# Reading the interface of a minibinder for an NTF2 family protein

The starting design is an 82-residue helical minibinder that rests its first two helices against a mostly helical patch of its target, a nuclear transport factor 2 (NTF2) family protein from Propionibacteriales. All structures and shifts in binding here are computed, not measured.

Target: MEAAVNKQAAINGYAAFSAMDPEAAMKDISDSILWVVGGNNLLTGEYVGKQAVGDLWMKIVEKGFKTTPREFIAEGDKVVVLCDTELDGELGQTADVLSYDAEGKLVRFDTFGDEAVLDRVFPI

Starting binder: GLTREQRRRIRRLRREVIAVYRRVAARQKARADGERDREDEAARRLELFKFVFSFVKALRQAKTEADLRALEESLREFGREQ

The predicted pose of the binder on its target:
């Protein structure tokens, strides 16, 4: 969709997740969502579909995950979100890259900057 | 503020609601055996997500022993209904 529309969808999604409203948080997520977790940890891999993403969300919520977006940068079909995070009491920062389709649905989510924290909190 | 014991109970309750999530989600998946059953599973999974997120939100907002007791009861009741 247009960058401004994608940006607003991202803003709404992060606000809904912070409010612990999963239906609202998933409103603009595609049924074909690909959510990618990097690093070398128990979560590392690809999560396809809303159920798998929800299962991933449960694992990080169990460890007290919180994210506070500081800036949304939209261009083309992508939104980059710069976030301050907390996980298992450790503070961190991420850049999340969100890719949207022509219907304005999130089809891919990549997070960068959290690999060392994830490796420590979810050790193999 | 909350006592050290109450903070430990909050961490325990957070683990417990996630454990309930895992057990219920696994039972839902094991019962699905067709396209209509998968659609019903998706709706049930969304309701499960809603309960868990609402419970975690309430845990983050808990301020009193009464708040913790109410959350413990709601988790037991939810578990019985599944």
């Amino acid at each position: 969709m247009e960058a401004a529309v994608n940006k607003q969808a991202a803003i709404n999604g992060y606000a809904a997740f912070s409010a612990m409203d999963p239906e609202a948080a998933m409103k603009d997520i595609s049924d074909s969502i690909l959510w990618v977790v990097g690093g070398n940890n128990l979560l590392t891999g690809e999560y396809v579909g809303k159920q798998a993403v929800g299962d991933l969300w449960m694992k990080i919520v169990e460890k007290g995950f919180k994210t506070t977006p500081r800036e949304f940068i939209a261009e083309g079909d992508k939104v980059v979100v710069l976030c301050d995070t907390e996980l298992d009491g450790e503070l961190g920062q991420t850049a999340d890259v969100l890719s949207y389709d022509a219907e304005g649905k999130l089809v891919r989510f990549d997070t960068f900057g959290d690999e060392a924290v994830l490796d420590r909190v979810f050790p193999i | 503020g909350l006592t050290r014991e109450q903070r430990r109970r909050i961490r325990r309750l957070r683990r417990e609601v996630i454990a309930v999530y895992r057990r219920v989600a696994a039972r839902q998946k094991a019962r699905a055996d067709g396209e209509r059953d998968r659609e019903d599973e998706a709706a049930r999974r969304l309701e499960l997500f809603k309960f868990v997120f609402s419970f975690v939100k309430a845990l983050r907002q808990a301020k009193t022993e009464a708040d913790l007791r109410a959350l413990e009861e709601s988790l037991r009741e939810f578990g019985r209904e599944q």

Binder helix 2 sets F49, V52, F53 and V56 on a hydrophobic surface that includes target M20, P22 and M58. Helix 1 lies alongside, reaching target D55, M58 and E62. Each variant is built on and compared with the reference, the best design so far.

## 1. R22E + R60Y

How does R22E + R60Y affect affinity?

Predicted affinity falls sharply. On helix 1, binder position 22 trades its salt bridge with target E62 for one with K59, leaving like charges close together. On helix 2, Y60 packs against target M20 and K66 but lacks arginine's hydrogen bond to the F65 backbone. Either change could be responsible.

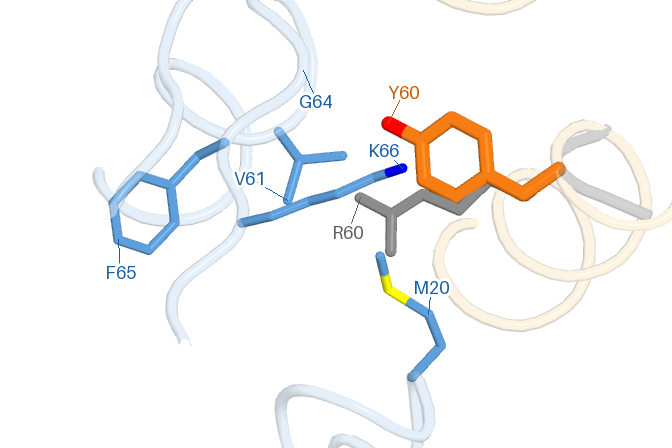
R60Y near target M20, F65 and K66, with the old side chain gray, the new one orange and target residues blue. Throughout, dashed lines are the polar contacts of just the one model drawn; the text follows the consensus of the predictions, so the two can differ.

## 2. F49V + V56L

Does F49V + V56L hurt binding?

No, predicted binding is essentially unchanged, and the reference stays. The smaller V49 loses target M26, while L56 still meets target M20 and V61. Binder F53 gains target V61, perhaps offsetting the backbone hydrogen bonds that binder R14 and R60 lose.

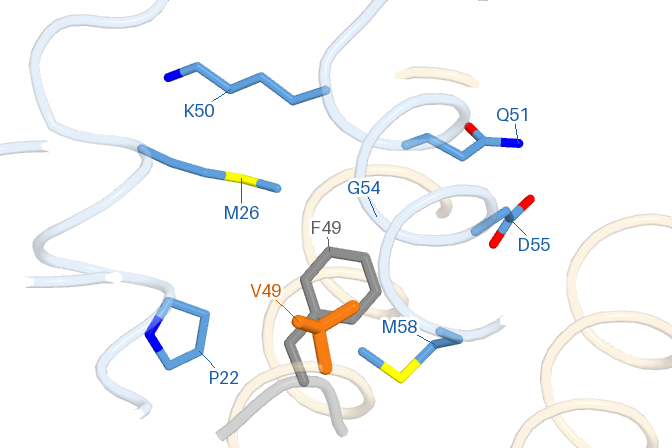
F49V beside target P22, M26 and G54.

## 3. L46E + K50T

What is the binding outcome of L46E + K50T?

Modelled binding is severely impaired. These helix 2 positions give up their packing and salt bridge with target E23, and T50 only grazes target P22. Adding an acid while removing a lysine probably suits this acidic edge poorly.

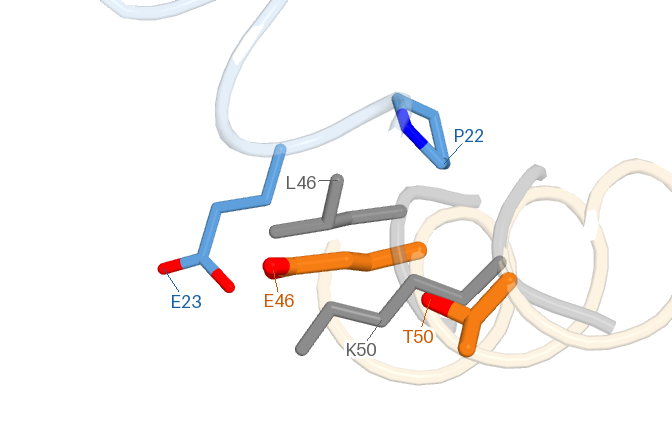
L46E + K50T beside target P22 and E23.

## 4. E41L + F49Y

What's the verdict on E41L + F49Y?

Favourable: predicted binding improves, and this variant becomes the reference. Y49 keeps the ring's packing, adds target M58, and hydrogen-bonds to target D55 and the Q51 backbone. Binder F53 also gains target V61. Position 41 hardly meets the target either way, so tyrosine seems the likelier contributor.

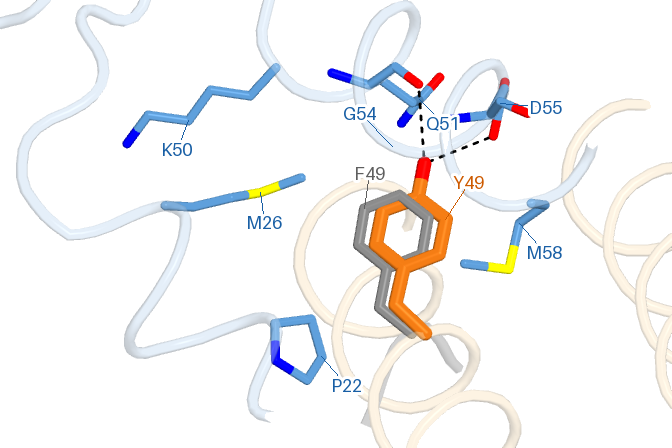
F49Y among target Q51, D55 and M58.

## 5. L41S + Y49F

Does L41S + Y49F leave binding intact?

No, it impairs predicted binding. Binder position 41 remains peripheral, but removing the hydroxyl at 49 eliminates the hydrogen bonds to target Q51 and D55. Binder F53 also slips off target V61.

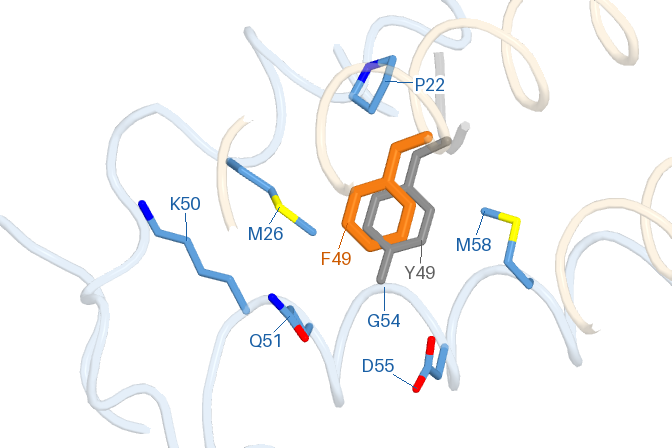
Y49F beside target Q51, G54 and D55.

## 6. Y49R + R60Q

Does Y49R + R60Q bind better or worse than the reference?

Far worse, by prediction. R49 hydrogen-bonds to target Q51 but leaves P22 and M26, which the ring covered. Q60 loses the bond to target F65 and only brushes M20 and K66. Thinner packing at both sites may explain the drop.

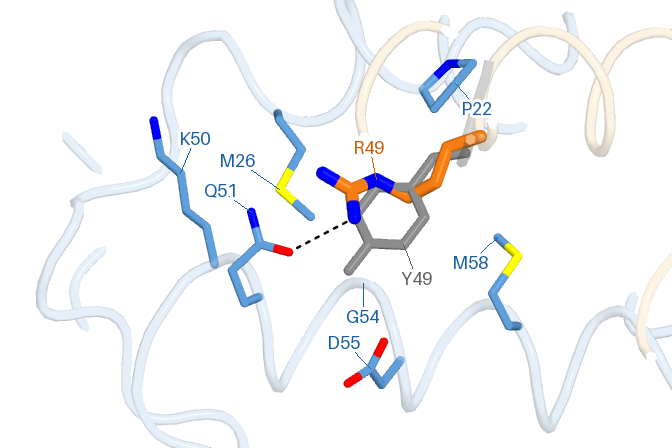
Y49R among target P22, M26, Q51 and M58.

## 7. I18N + F53Q

What effect does I18N + F53Q have on affinity?

Computed affinity drops steeply, and no reliable binding pose emerges. In the reference, binder I18 lies against target M58 and E62, while F53 nestles among target F17, M20, P22, W57, M58 and V61. Polar amides are probably poor substitutes on this largely oily surface.

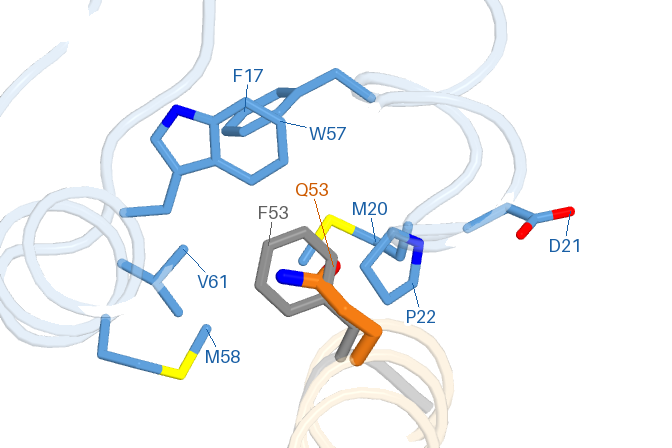
F53Q, overlaid on the reference pose, among target F17, M20, W57 and M58.

## 8. Y21M + K57E

Does Y21M + K57E harm binding?

Yes, predicted binding suffers greatly, and the variant cannot be placed with confidence. Methionine lacks the hydroxyl that binder Y21 offers target D55, and glutamate reverses the charge where binder K57 meets target M20. Their separate costs are unknown.

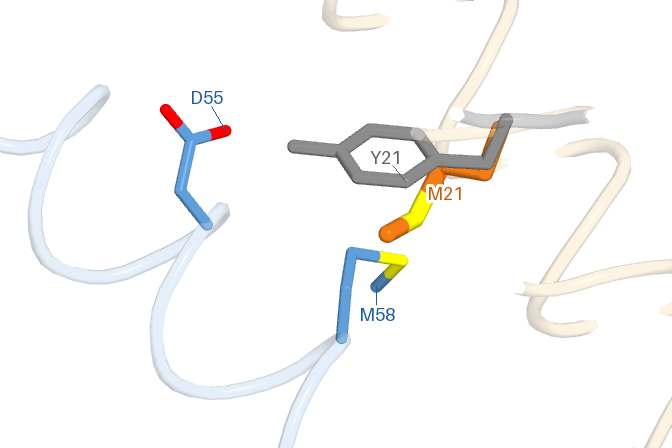
Y21M, overlaid on the reference pose, beside target D55 and M58.

## 9. R22E + Y49E

How would you characterise binding after R22E + Y49E?

It is predicted to be about unchanged, so the reference stays. Binder position 22 switches its salt bridge from target E62 to K59, and E49 keeps only packing with target P22 and M58. New packing by binder R15 on target E62, and binder K50 on target E23, may compensate.

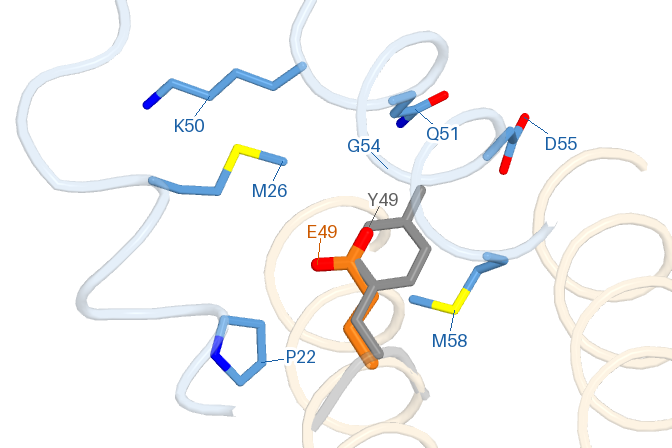
Y49E near target P22, D55 and M58.

## 10. Y49T + R60F

What's the verdict on Y49T + R60F?

Unfavourable, with much weaker predicted binding and no trustworthy pose. Threonine lacks the reach of binder Y49, and phenylalanine cannot reproduce binder R60's polar contact with target F65. Without dependable new contacts, the cause remains uncertain.

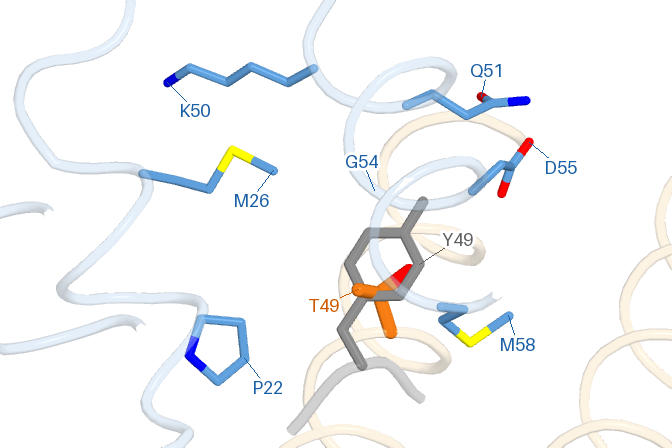
Y49T with target P22, M26, Q51 and D55.

## 11. R14A + R22Q

Does R14A + R22Q preserve binding?

No, modelled binding weakens. Both helix 1 arginines hold target E62 in the reference, R14 by its backbone and R22 by its charge. A14 scarcely reaches it and Q22 finds no lasting partner, suggesting that long side chains help here.

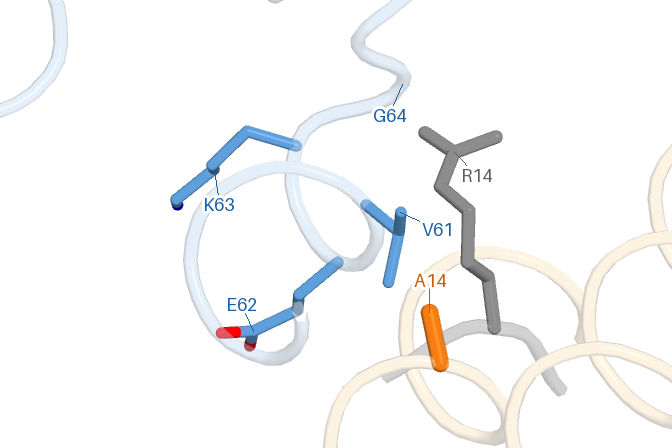
R14A beside target E62 and G64.

## 12. Y49F + E81R

Is binding better or worse with Y49F + E81R?

Worse, the model predicts. Binder position 81, on helix 3, has no stable target contact in either form. F49 again loses the hydrogen bonds and the packing on target M58, strengthening the case for tyrosine over phenylalanine.

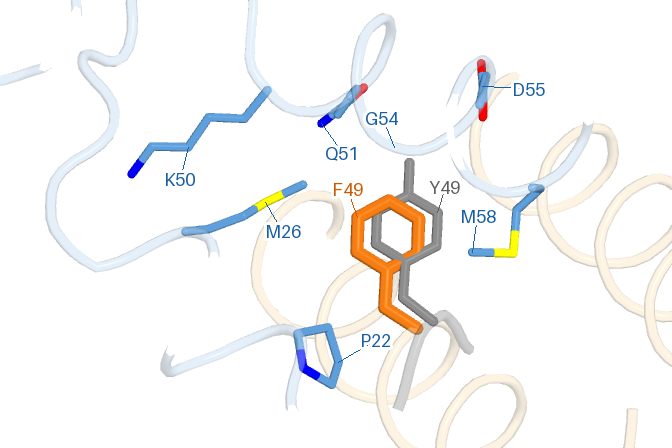
Y49F among target Q51, D55 and M58.

## 13. R14M + K57D

How does affinity respond to R14M + K57D?

Predicted affinity decreases. Binder M14 still lies against target E62 but loses the backbone hydrogen bond and the contact with G64. Binder D57 keeps touching target M20, so the contacts do not reveal any cost of that charge reversal.

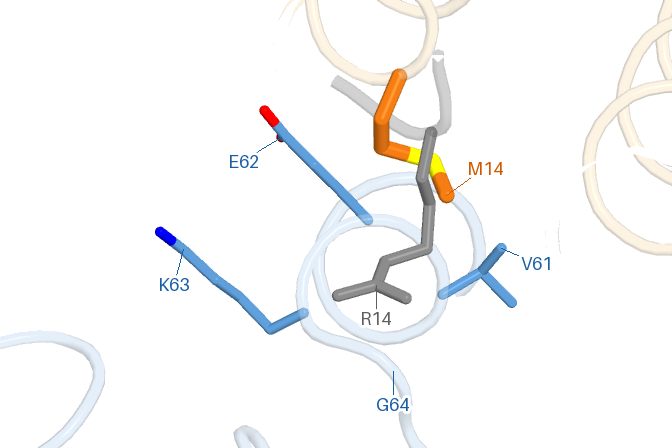
R14M beside target E62 and G64.

## 14. F53Q + S54R

Does F53Q + S54R hurt binding?

Yes, computed binding is far weaker, and the pose is uncertain. Binder S54 only skims target M20 in the reference, whereas F53 fills the hydrophobic centre. Losing that ring is the likelier cause, though the bulky arginine may contribute.

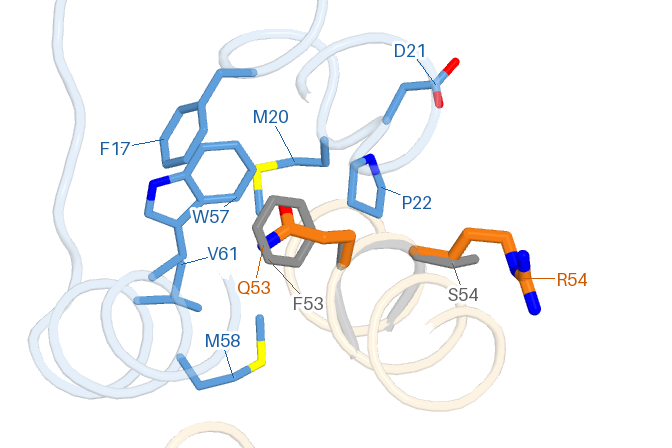
F53Q + S54R, overlaid on the reference pose, near target F17, M20 and W57.

## 15. L46Y + K50R

What is the binding outcome of L46Y + K50R?

Predicted binding is impaired. Binder Y46 gains target M26, and R50 keeps the salt bridge to target E23 but leaves P22. Meanwhile, binder Y49 loses target M26 and binder F53 loses target V61, so the larger side chains may disturb their neighbours.

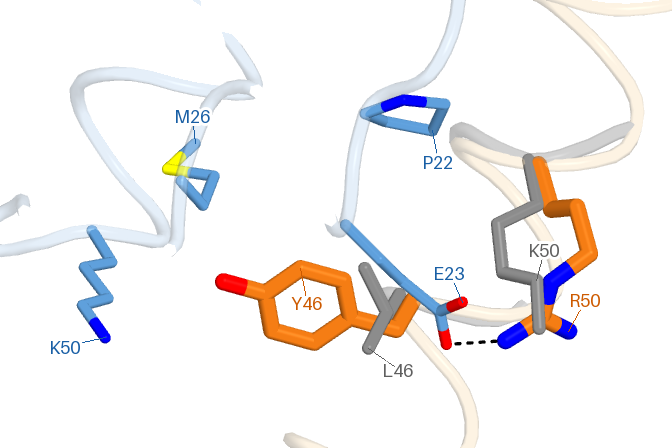
L46Y + K50R beside target P22, E23 and M26.

## 16. I18V + L46M

What's the verdict on I18V + L46M?

Favourable: modelled binding improves, making this the new reference. Binder V18 retains target M58 and E62. M46 reaches target P22 and M26 as well as E23, which binder K50 now also packs against. Flexible methionine may fit this edge better than leucine, although neither change is tested alone.

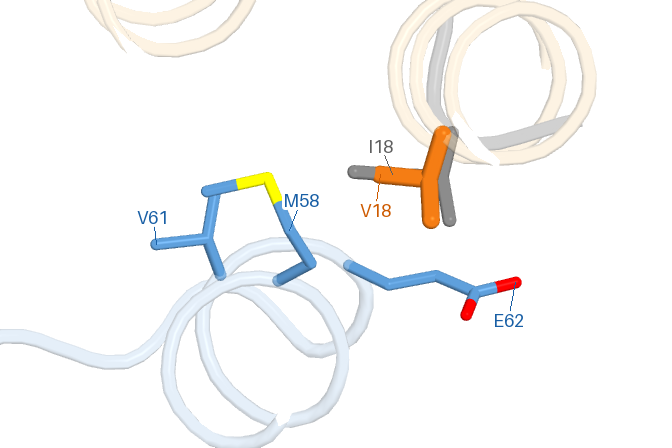
I18V beside target M58, V61 and E62.

## 17. Y49H + K57F

Does Y49H + K57F leave binding intact?

No, predicted binding weakens. Binder H49 loses target M26 and the hydrogen bond to the Q51 backbone. Binder F57 rests on target A19 and M20 but cannot make lysine's hydrogen bond to the A19 backbone. Either loss may matter.

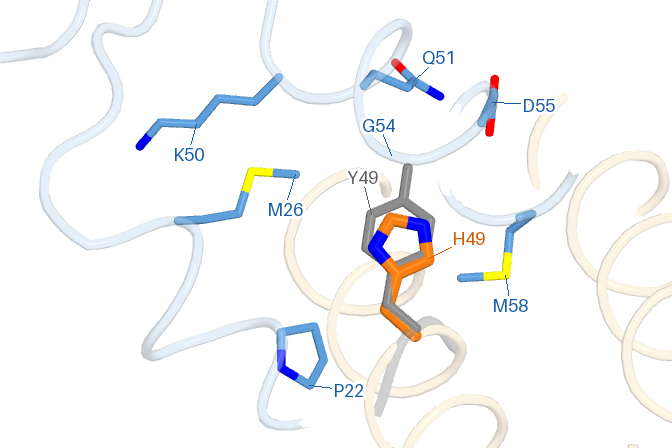
Y49H among target P22, M26, Q51 and M58.

## What this target wants

The best design carries I18V + E41L + L46M + F49Y. It is predicted to bind far better than the start, with a confidently modelled interface.

Final binder: GLTREQRRRIRRLRREVVAVYRRVAARQKARADGERDREDLAARRMELYKFVFSFVKALRQAKTEADLRALEESLREFGREQ

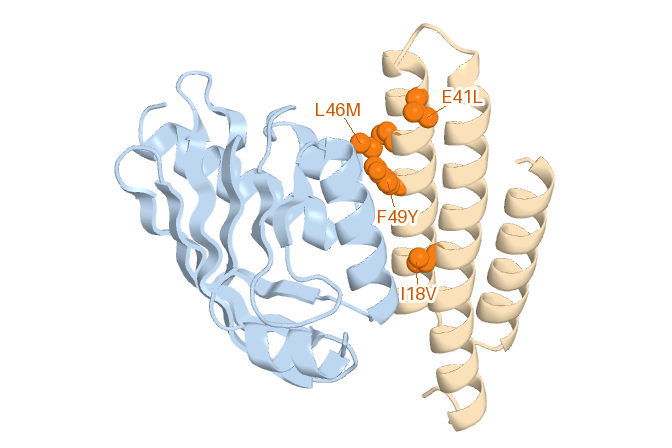
The final complex, with the target pale blue, the binder pale orange and side chains that differ from the start as orange spheres.

The predictions favour a hydrophobic centre built on binder F53, supported by V18, V52 and V56. Beside it, they favour flexible M46 over target P22 and M26, and Y49, which combines ring packing with a hydrogen bond to the target Q51 backbone. Tyrosine is not indispensable, since glutamate there holds level alongside R22E.

Around the rim, the favoured design matches target acids with binder bases: K50 with E23, R45 with D55 and R22 with E62. Binder Y21 also hydrogen-bonds to target D55, while the long donors R14, K57 and R60 reach the target backbone.

Because the changes come in pairs, individual preferences remain inferences. Still, the predictions argue against a polar residue at binder position 53, against acidic or bulkier replacements facing target E23, and against replacing binder R14, K57 or R60.